# Editing a nanobody against a DUF982 domain protein

The target is a DUF982 domain-containing protein from unclassified Chelativorans.

Target sequence: MNEEQSVQSCFETPVRVAARPGKVREIASPQQAFDFLRTCPVQEGPIYESALEACFTATYDDTAVEDAWRGLKAFAKAHGFLA

Starting nanobody, numbered sequentially along the chain: QVQLVESGGGLVQAGGSLRLSCAASGRTISSYSVGWFRQAQGKEREFVATIYRSDGSTYYTNSVKGRFTISRDDATNTVYLQMNSLKPEDTAIYYCAAAPGKYISGLYRVRGYMYWGQGTQVTVSS

Predicted starting complex, target first:
């Protein structure tokens, strides 16, 4: 069986975020979550670091996808970014 | 965030030994799997060894098995790479890297490591 390229598992339920007024983004994958976190206005603190690390891991390790989803939601909730 | 600083590189004759150190700050080193990678001139960065965060299991690339030993000292927040029986082929910049992931599948590849040191040069002369 040939493996040409790994496909990252998506979140079962996307996380909707609004880090900018009036702009809702739907985050459906660990890569999208990692990209959001790296460009987000808040990039510090243990909730941020935990979310960032989980999302990074989930880009190559499917078993981390639920941790990434929960971490992103917790971070977004803590900073009022949930839409 | 964790910061990693390598030290202990240098010039050594073939058959000699060196011990590399990877000192961590900002976070406890045991929260991560820690690996050593190396990059010879003109080549891609390649896996050397890793110590797994969960149980401290160690993994080595075949060319260094029996010669290199990775270890962790939680009291000093430092990971070591003891390199014995060095060969000219071991000449490279050696990088320490930390991975937050739990599973081995990412630990022998560059992409599995989130944090990187600046590197330390090891030169083994004939």
């Amino acid at each position: 069986m040939n493996e040409e390229q790994s496909v990252q598992s998506c979140f079962e339920t996307p996380v909707r975020v609004a880090a900018r007024p009036g702009k809702v983004r739907e985050i459906a994958s660990p890569q999208q979550a990692f990209d959001f976190l790296r460009t987000c206005p808040v990039q510090e603190g243990p909730i941020y670091e935990s979310a960032l690390e989980a999302c990074f891991t989930a880009t190559y390790d499917d078993t981390a996808v639920e941790d990434a989803w929960r971490g992103l939601k917790a971070f977004a909730k803590a900073h009022g970014f949930l839409a | 965030q964790v910061q990693l600083v390598e030290s202990g590189g240098g010039l050594v004759q073939a058959g000699g030994s060196l011990r590399l150190s990877c000192a961590a700050s900002g976070r406890t080193i045991s929260s991560y799997s820690v690996g050593w990678f190396r990059q010879a001139q003109g080549k891609e960065r390649e896996f050397v060894a890793t110590i797994y965060r969960s149980d401290g299991s160690t993994y080595y690339t075949n060319s260094v098995k029996g010669r290199f030993t990775i270890s962790r000292d939680d009291a000093t927040n430092t990971v070591y790479l003891q390199m014995n029986s060095l060969k000219p082929e071991d000449t490279a910049i050696y990088y320490c890297a930390a991975a937050p992931g739990k599973y081995i599948s990412g630990l022998y590849r560059v992409r599995g490591y989130m944090y990187w040191g600046q590197g330390t040069q090891v030169t083994v002369s004939s």

Every structure and outcome here comes from computation, and no affinity has been measured.

## 1. G101->D

When it comes to G101->D, predicted binding gets worse. The nanobody's G101, in CDR3, only grazes the target's T57 and Y60. Aspartate packs against both and hydrogen-bonds to Y60, but it also brings a negative charge close to the target's D61, and the nanobody's Y103 loses its packing on that residue. Repulsion probably outweighs the new contacts, so we keep the glycine.

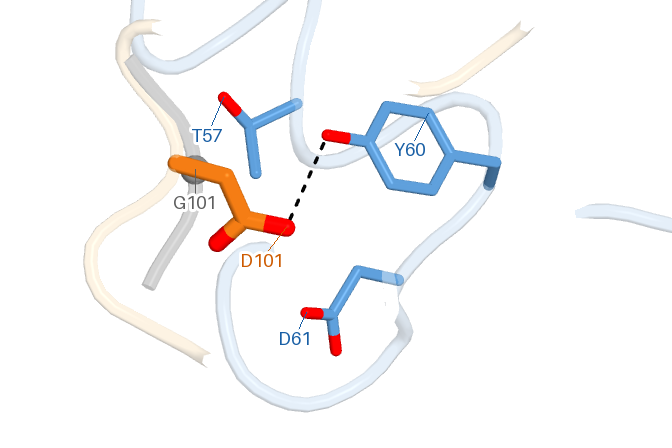
G101->D near the target's T57, Y60 and D61, with the old residue in gray, the new one in orange and target residues in blue. Throughout, dashed lines are the polar contacts of just the one model drawn; only those that persist from model to model count as bonds in the text.

## 2. P100->W

Given P100->W, the candidate is expected to fall short of the parent in binding. This CDR3 proline rests against E53 and F56 on a target helix. With tryptophan there is no reliable pose to inspect, but my reading is that a large indole fits poorly where a compact ring sits, and that the loop may miss proline's rigidity.

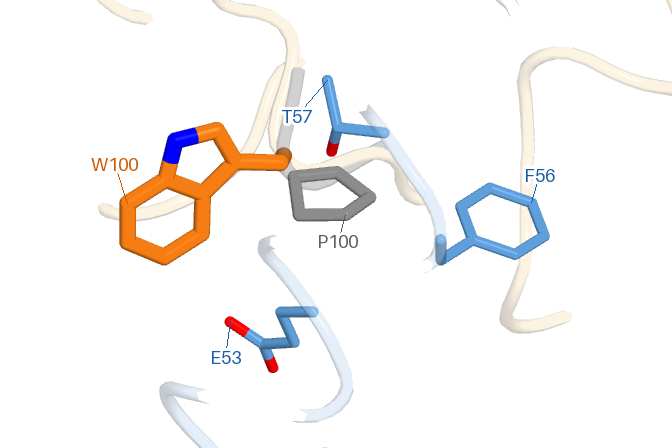
P100->W laid onto the parent's pose, with the target's E53, F56 and T57.

## 3. G112->V

G112->V is likely an improvement in binding. The CDR3 glycine holds the target's Y60 through a backbone hydrogen bond, which valine trades for packing against that tyrosine. Next door, the nanobody's R111 gains a hydrogen bond to the target's T59, while its Y103 stops packing on the target's D61. A small hydrophobic side chain seems to make good use of the exposed aromatic ring, and this candidate becomes the parent.

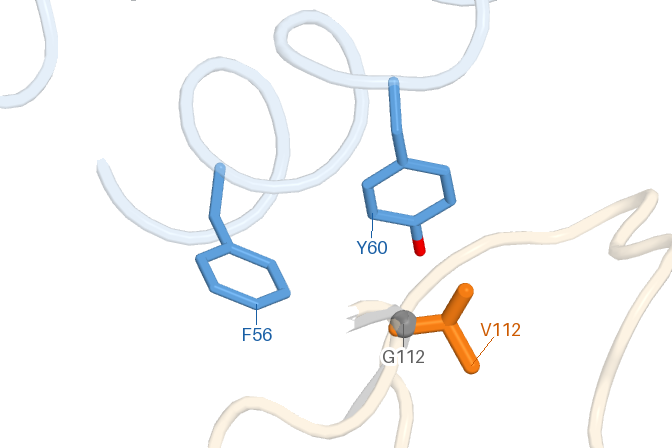
G112->V beside the target's F56 and Y60.

## 4. Y103->R

In the presence of Y103->R, modelled binding appears enhanced. In the parent, this CDR3 tyrosine makes only glancing contact with D61, in a target loop. Arginine packs against the target's D61 and T63 and forms a salt bridge with the aspartate. A long, positive side chain is a natural partner for that carboxylate, which probably accounts for the gain. We carry R103 forward along with V112.

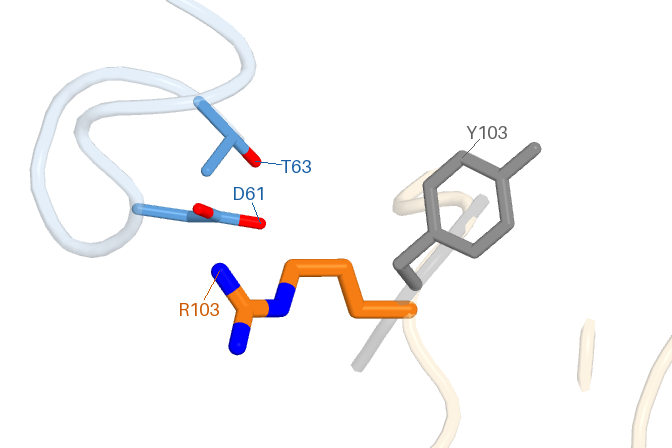
Y103->R with the target's D61 and T63.

## 5. M114->E

With M114->E, the nanobody is predicted to bind far less avidly. The CDR3 methionine lies across the target's L52, E53 and F56, and the glutamate candidate cannot be placed with confidence. Presumably a carboxylate is costly to bury against leucine and phenylalanine, all the more with the target's own glutamate alongside. The parent stands.

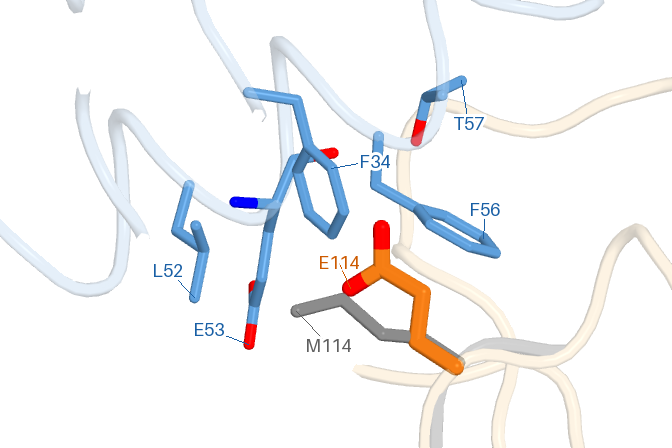
M114->E laid onto the parent's pose, with the target's F34, L52, E53, F56 and T57.

## 6. Y115->K

For Y115->K, the prediction is much weaker binding than the parent's. This CDR3 tyrosine both packs against the target's E53 and hydrogen-bonds to it. Lysine might look like a good match for a glutamate, yet no dependable pose emerges. I infer that charge alone cannot stand in for a rigid ring that holds its hydroxyl in position.

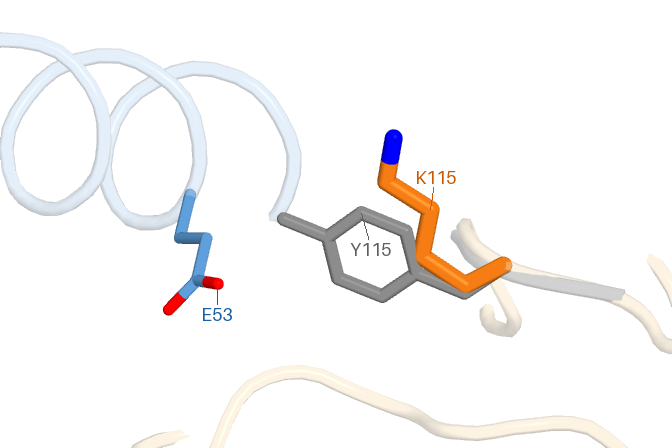
Y115->K laid onto the parent's pose, with the target's E53.

## 7. Y113->T

As for Y113->T, computed binding gets much worse. The nanobody's Y113, also in CDR3, just brushes the target's F56, yet with threonine the model no longer settles on a convincing complex. So light a contact does not explain so large a loss. The tyrosine may support the loop's own shape, and it stays.

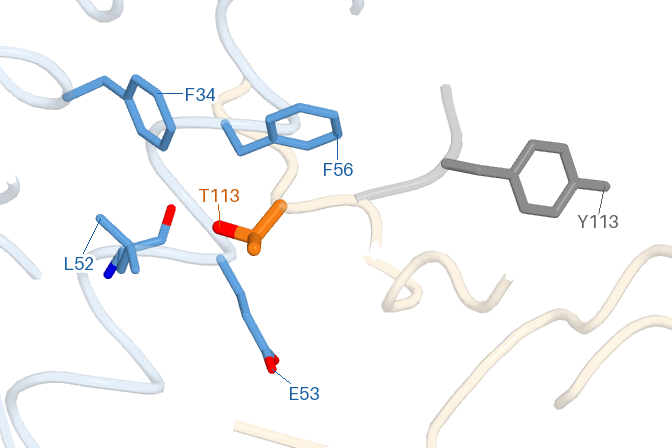
Y113->T laid onto the parent's pose, with the target's F34, L52, E53 and F56.

## 8. M114->L

Given M114->L, we expect the candidate to surpass the parent in binding. Leucine keeps methionine's packing on the target's L52, E53 and F56 and adds the target's F34. Its branched, less flexible side chain seems to fill this largely hydrophobic patch more fully, while bringing none of glutamate's charge. The new parent carries R103, V112 and L114.

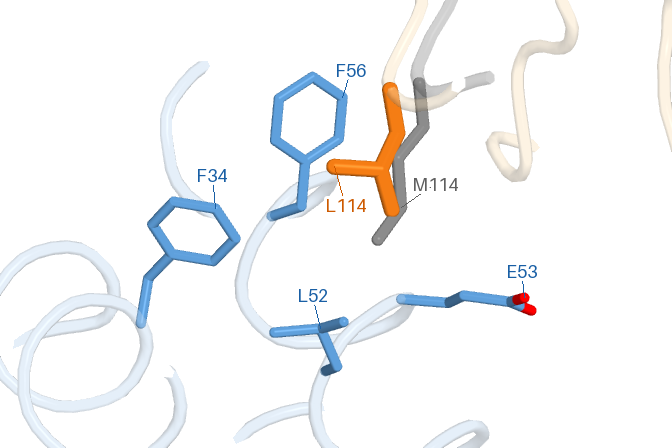
M114->L against the target's F34, L52, E53 and F56.

## 9. V34->I

V34->I is likely a wash for binding. Neither valine nor isoleucine at this CDR1 position makes a lasting contact with the target. A conservative change away from the interface has little to offer it, and we stay with valine.

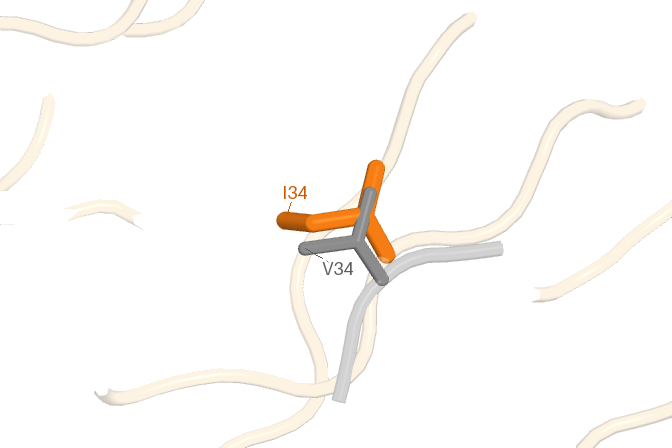
V34->I in the nanobody, with no target residue close enough to be drawn.

## 10. V112->Y

With V112->Y in place, predicted binding is diminished. Tyrosine packs against the target's Y60, as valine does, but the nanobody's R111 loses both its hydrogen bond to the target's T59 and its own packing on Y60. The larger ring probably crowds its neighbor out. Taken with the glycine result, this suggests that position 112 needs enough bulk to meet Y60 while leaving room for R111.

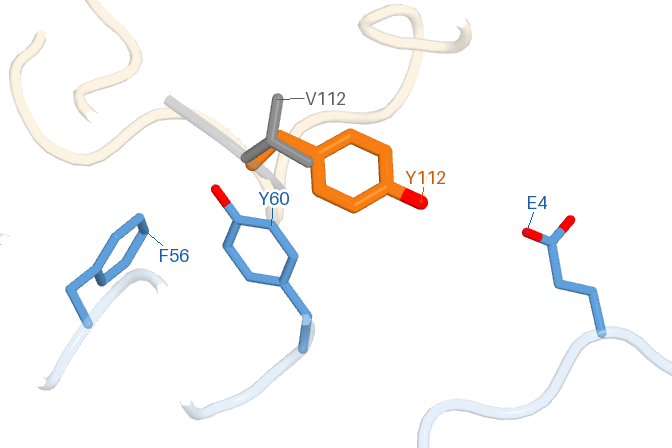
V112->Y with the target's E4, F56 and Y60.

## 11. P100->A

With P100->A, the model has the nanobody binding less avidly. Alanine still touches the target's E53 but gives up proline's packing on F56. The nanobody's V112 picks up a backbone hydrogen bond to the target's Y60, evidently not enough to compensate. Since both a larger and a smaller residue fare worse, proline probably supplies the right size, the right backbone restraint, or both.

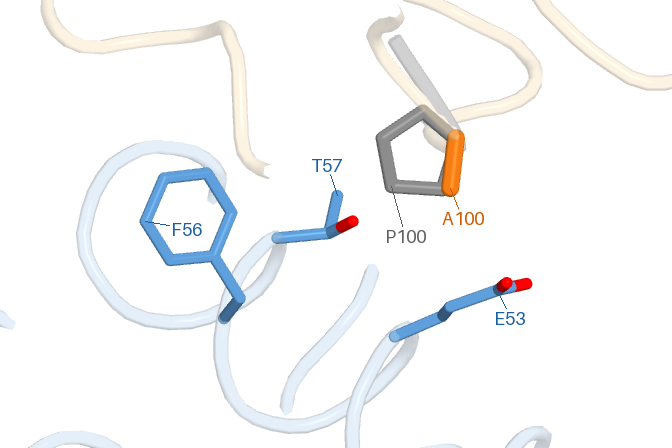
P100->A near the target's E53, F56 and T57.

## 12. Y113->R

For Y113->R, the computed verdict is binding greatly weakened relative to the parent. As with threonine, there is no trustworthy pose, although the tyrosine being replaced hardly meets the target's F56. The contacts again offer no explanation. Neither a short polar side chain nor a long charged one substitutes, which would fit a structural role for the ring within the nanobody.

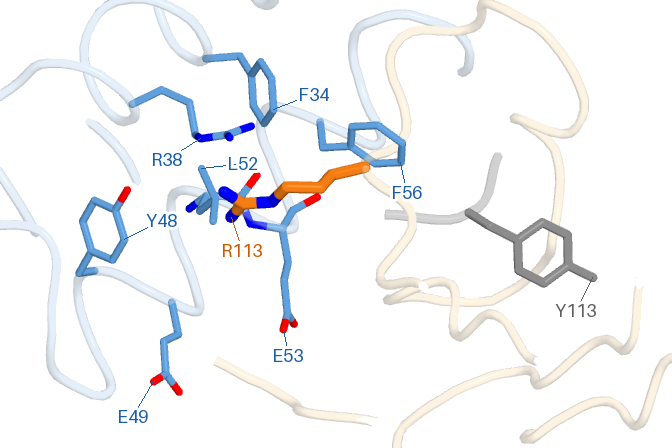
Y113->R laid onto the parent's pose, with the target's F34, R38, Y48, E49, L52, E53 and F56.

## 13. R111->L

Turning to R111->L, predicted binding drops sharply. This CDR3 arginine hydrogen-bonds to the target's T59 and packs against its Y60, and the leucine candidate has no well-defined placement. Leucine could in principle pack on a tyrosine, but it is shorter and its side chain cannot donate a hydrogen bond. Arginine's reach and polar tip together seem to be what this spot needs.

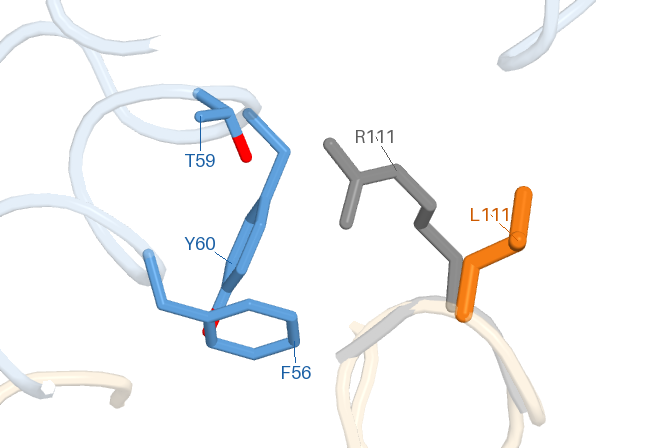
R111->L laid onto the parent's pose, with the target's F56, T59 and Y60.

## 14. R103->V

Given R103->V, the candidate is expected to trail the parent in binding. The salt bridge to the target's D61 goes, and valine merely skims the target's T57 and Y60. The nanobody's K102 finds a new salt bridge with the target's D67, but in CDR1, R27 loses its bridge to the target's E53 and Y32 stops packing there. The whole nanobody may shift without its tether to D61. Arginine is thus favored over both uncharged residues seen here.

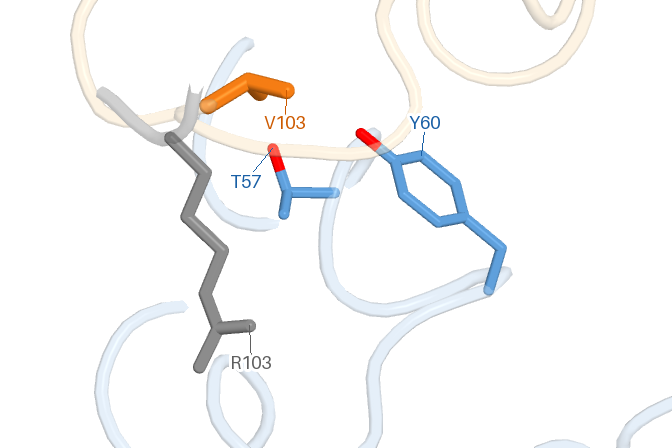
R103->V with the parent laid onto the candidate's pose, showing the target's T57 and Y60.

## 15. R27->Y

R27->Y is likely a setback for binding. From CDR1, the arginine forms salt bridges with the target's E49 and E53, which lie one helical turn apart. Tyrosine makes no persistent contact with the target at all. Losing a positive charge that serves both carboxylates is the simplest explanation, and we keep R27.

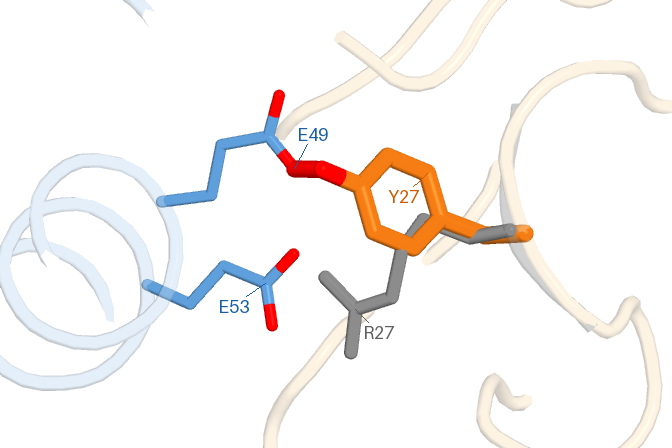
R27->Y opposite the target's E49 and E53.

## 16. Y115->S

In the presence of Y115->S, modelled binding appears severely diminished, and the pose becomes uncertain. Serine retains a hydroxyl, but it is probably too short to reproduce tyrosine's hydrogen bond to the target's E53, and it has little surface to pack with. Together with lysine, it suggests that being able to pair with a glutamate is not sufficient here, and that the ring matters.

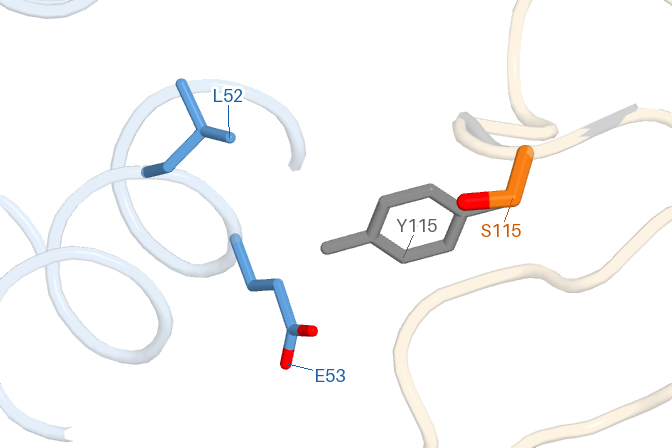
Y115->S laid onto the parent's pose, with the target's L52 and E53.

## 17. L114->S

With L114->S, the nanobody may well bind far less avidly, according to the prediction. Leucine covers the target's F34, L52, E53 and F56, whereas the serine candidate yields no credible pose. A small polar side chain would presumably leave that patch unfilled. The series at this position is consistent: leucine leads methionine, and both polar replacements fall far behind.

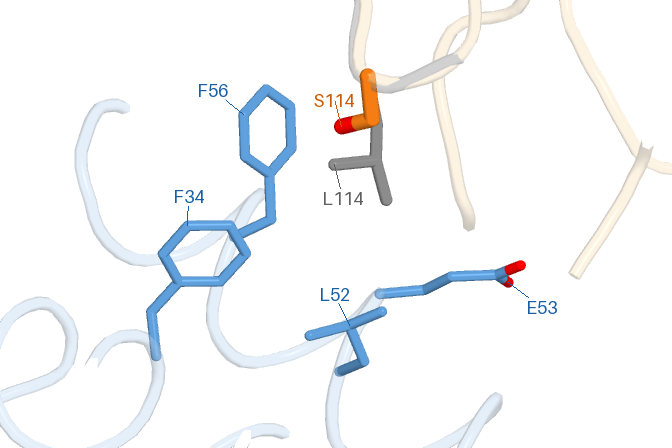
L114->S laid onto the parent's pose, with the target's F34, L52, E53 and F56.

## What this target wants from a binder

The best design is candidate 8, which combines Y103->R + G112->V + M114->L. Its interface is modelled with confidence, and it is predicted to bind far better than the starting nanobody.

Final sequence: QVQLVESGGGLVQAGGSLRLSCAASGRTISSYSVGWFRQAQGKEREFVATIYRSDGSTYYTNSVKGRFTISRDDATNTVYLQMNSLKPEDTAIYYCAAAPGKRISGLYRVRVYLYWGQGTQVTVSS

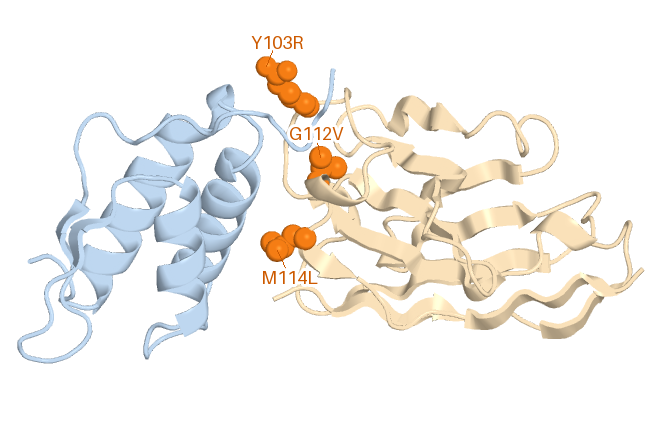
The final complex, with the target in pale blue, the nanobody in pale orange and the side chains changed by Y103->R + G112->V + M114->L as orange spheres.

The predictions favor a binder that covers the target's hydrophobic patch of F34, L52 and F56 and answers the acidic residues around it. In this nanobody, that means a sizeable hydrophobic side chain at 114, with leucine the best tried, and a compact proline at 100 against the target's E53 and F56.

For the acidic residues, they favor arginine at the nanobody's position 27, facing the target's E49 and E53, and at 103, facing its D61. The target's E53 is also held by the nanobody's Y32 and Y115, each packing and hydrogen-bonding, and its E49 by the framework residue Q1. Y32 and Q1 are never varied, so their contribution is untested. At the target's T59 and Y60, the preferred arrangement is the nanobody's R111 with a modest hydrophobic neighbor, V112.

The predictions argue against an acidic side chain at nanobody position 101, near the target's D61, against polar or charged residues at 114, and against bulky rings at 100 or 112. They also favor keeping the nanobody's Y115, which neither lysine nor serine can replace, and Y113, which seems to matter much more than its faint contact with the target would suggest.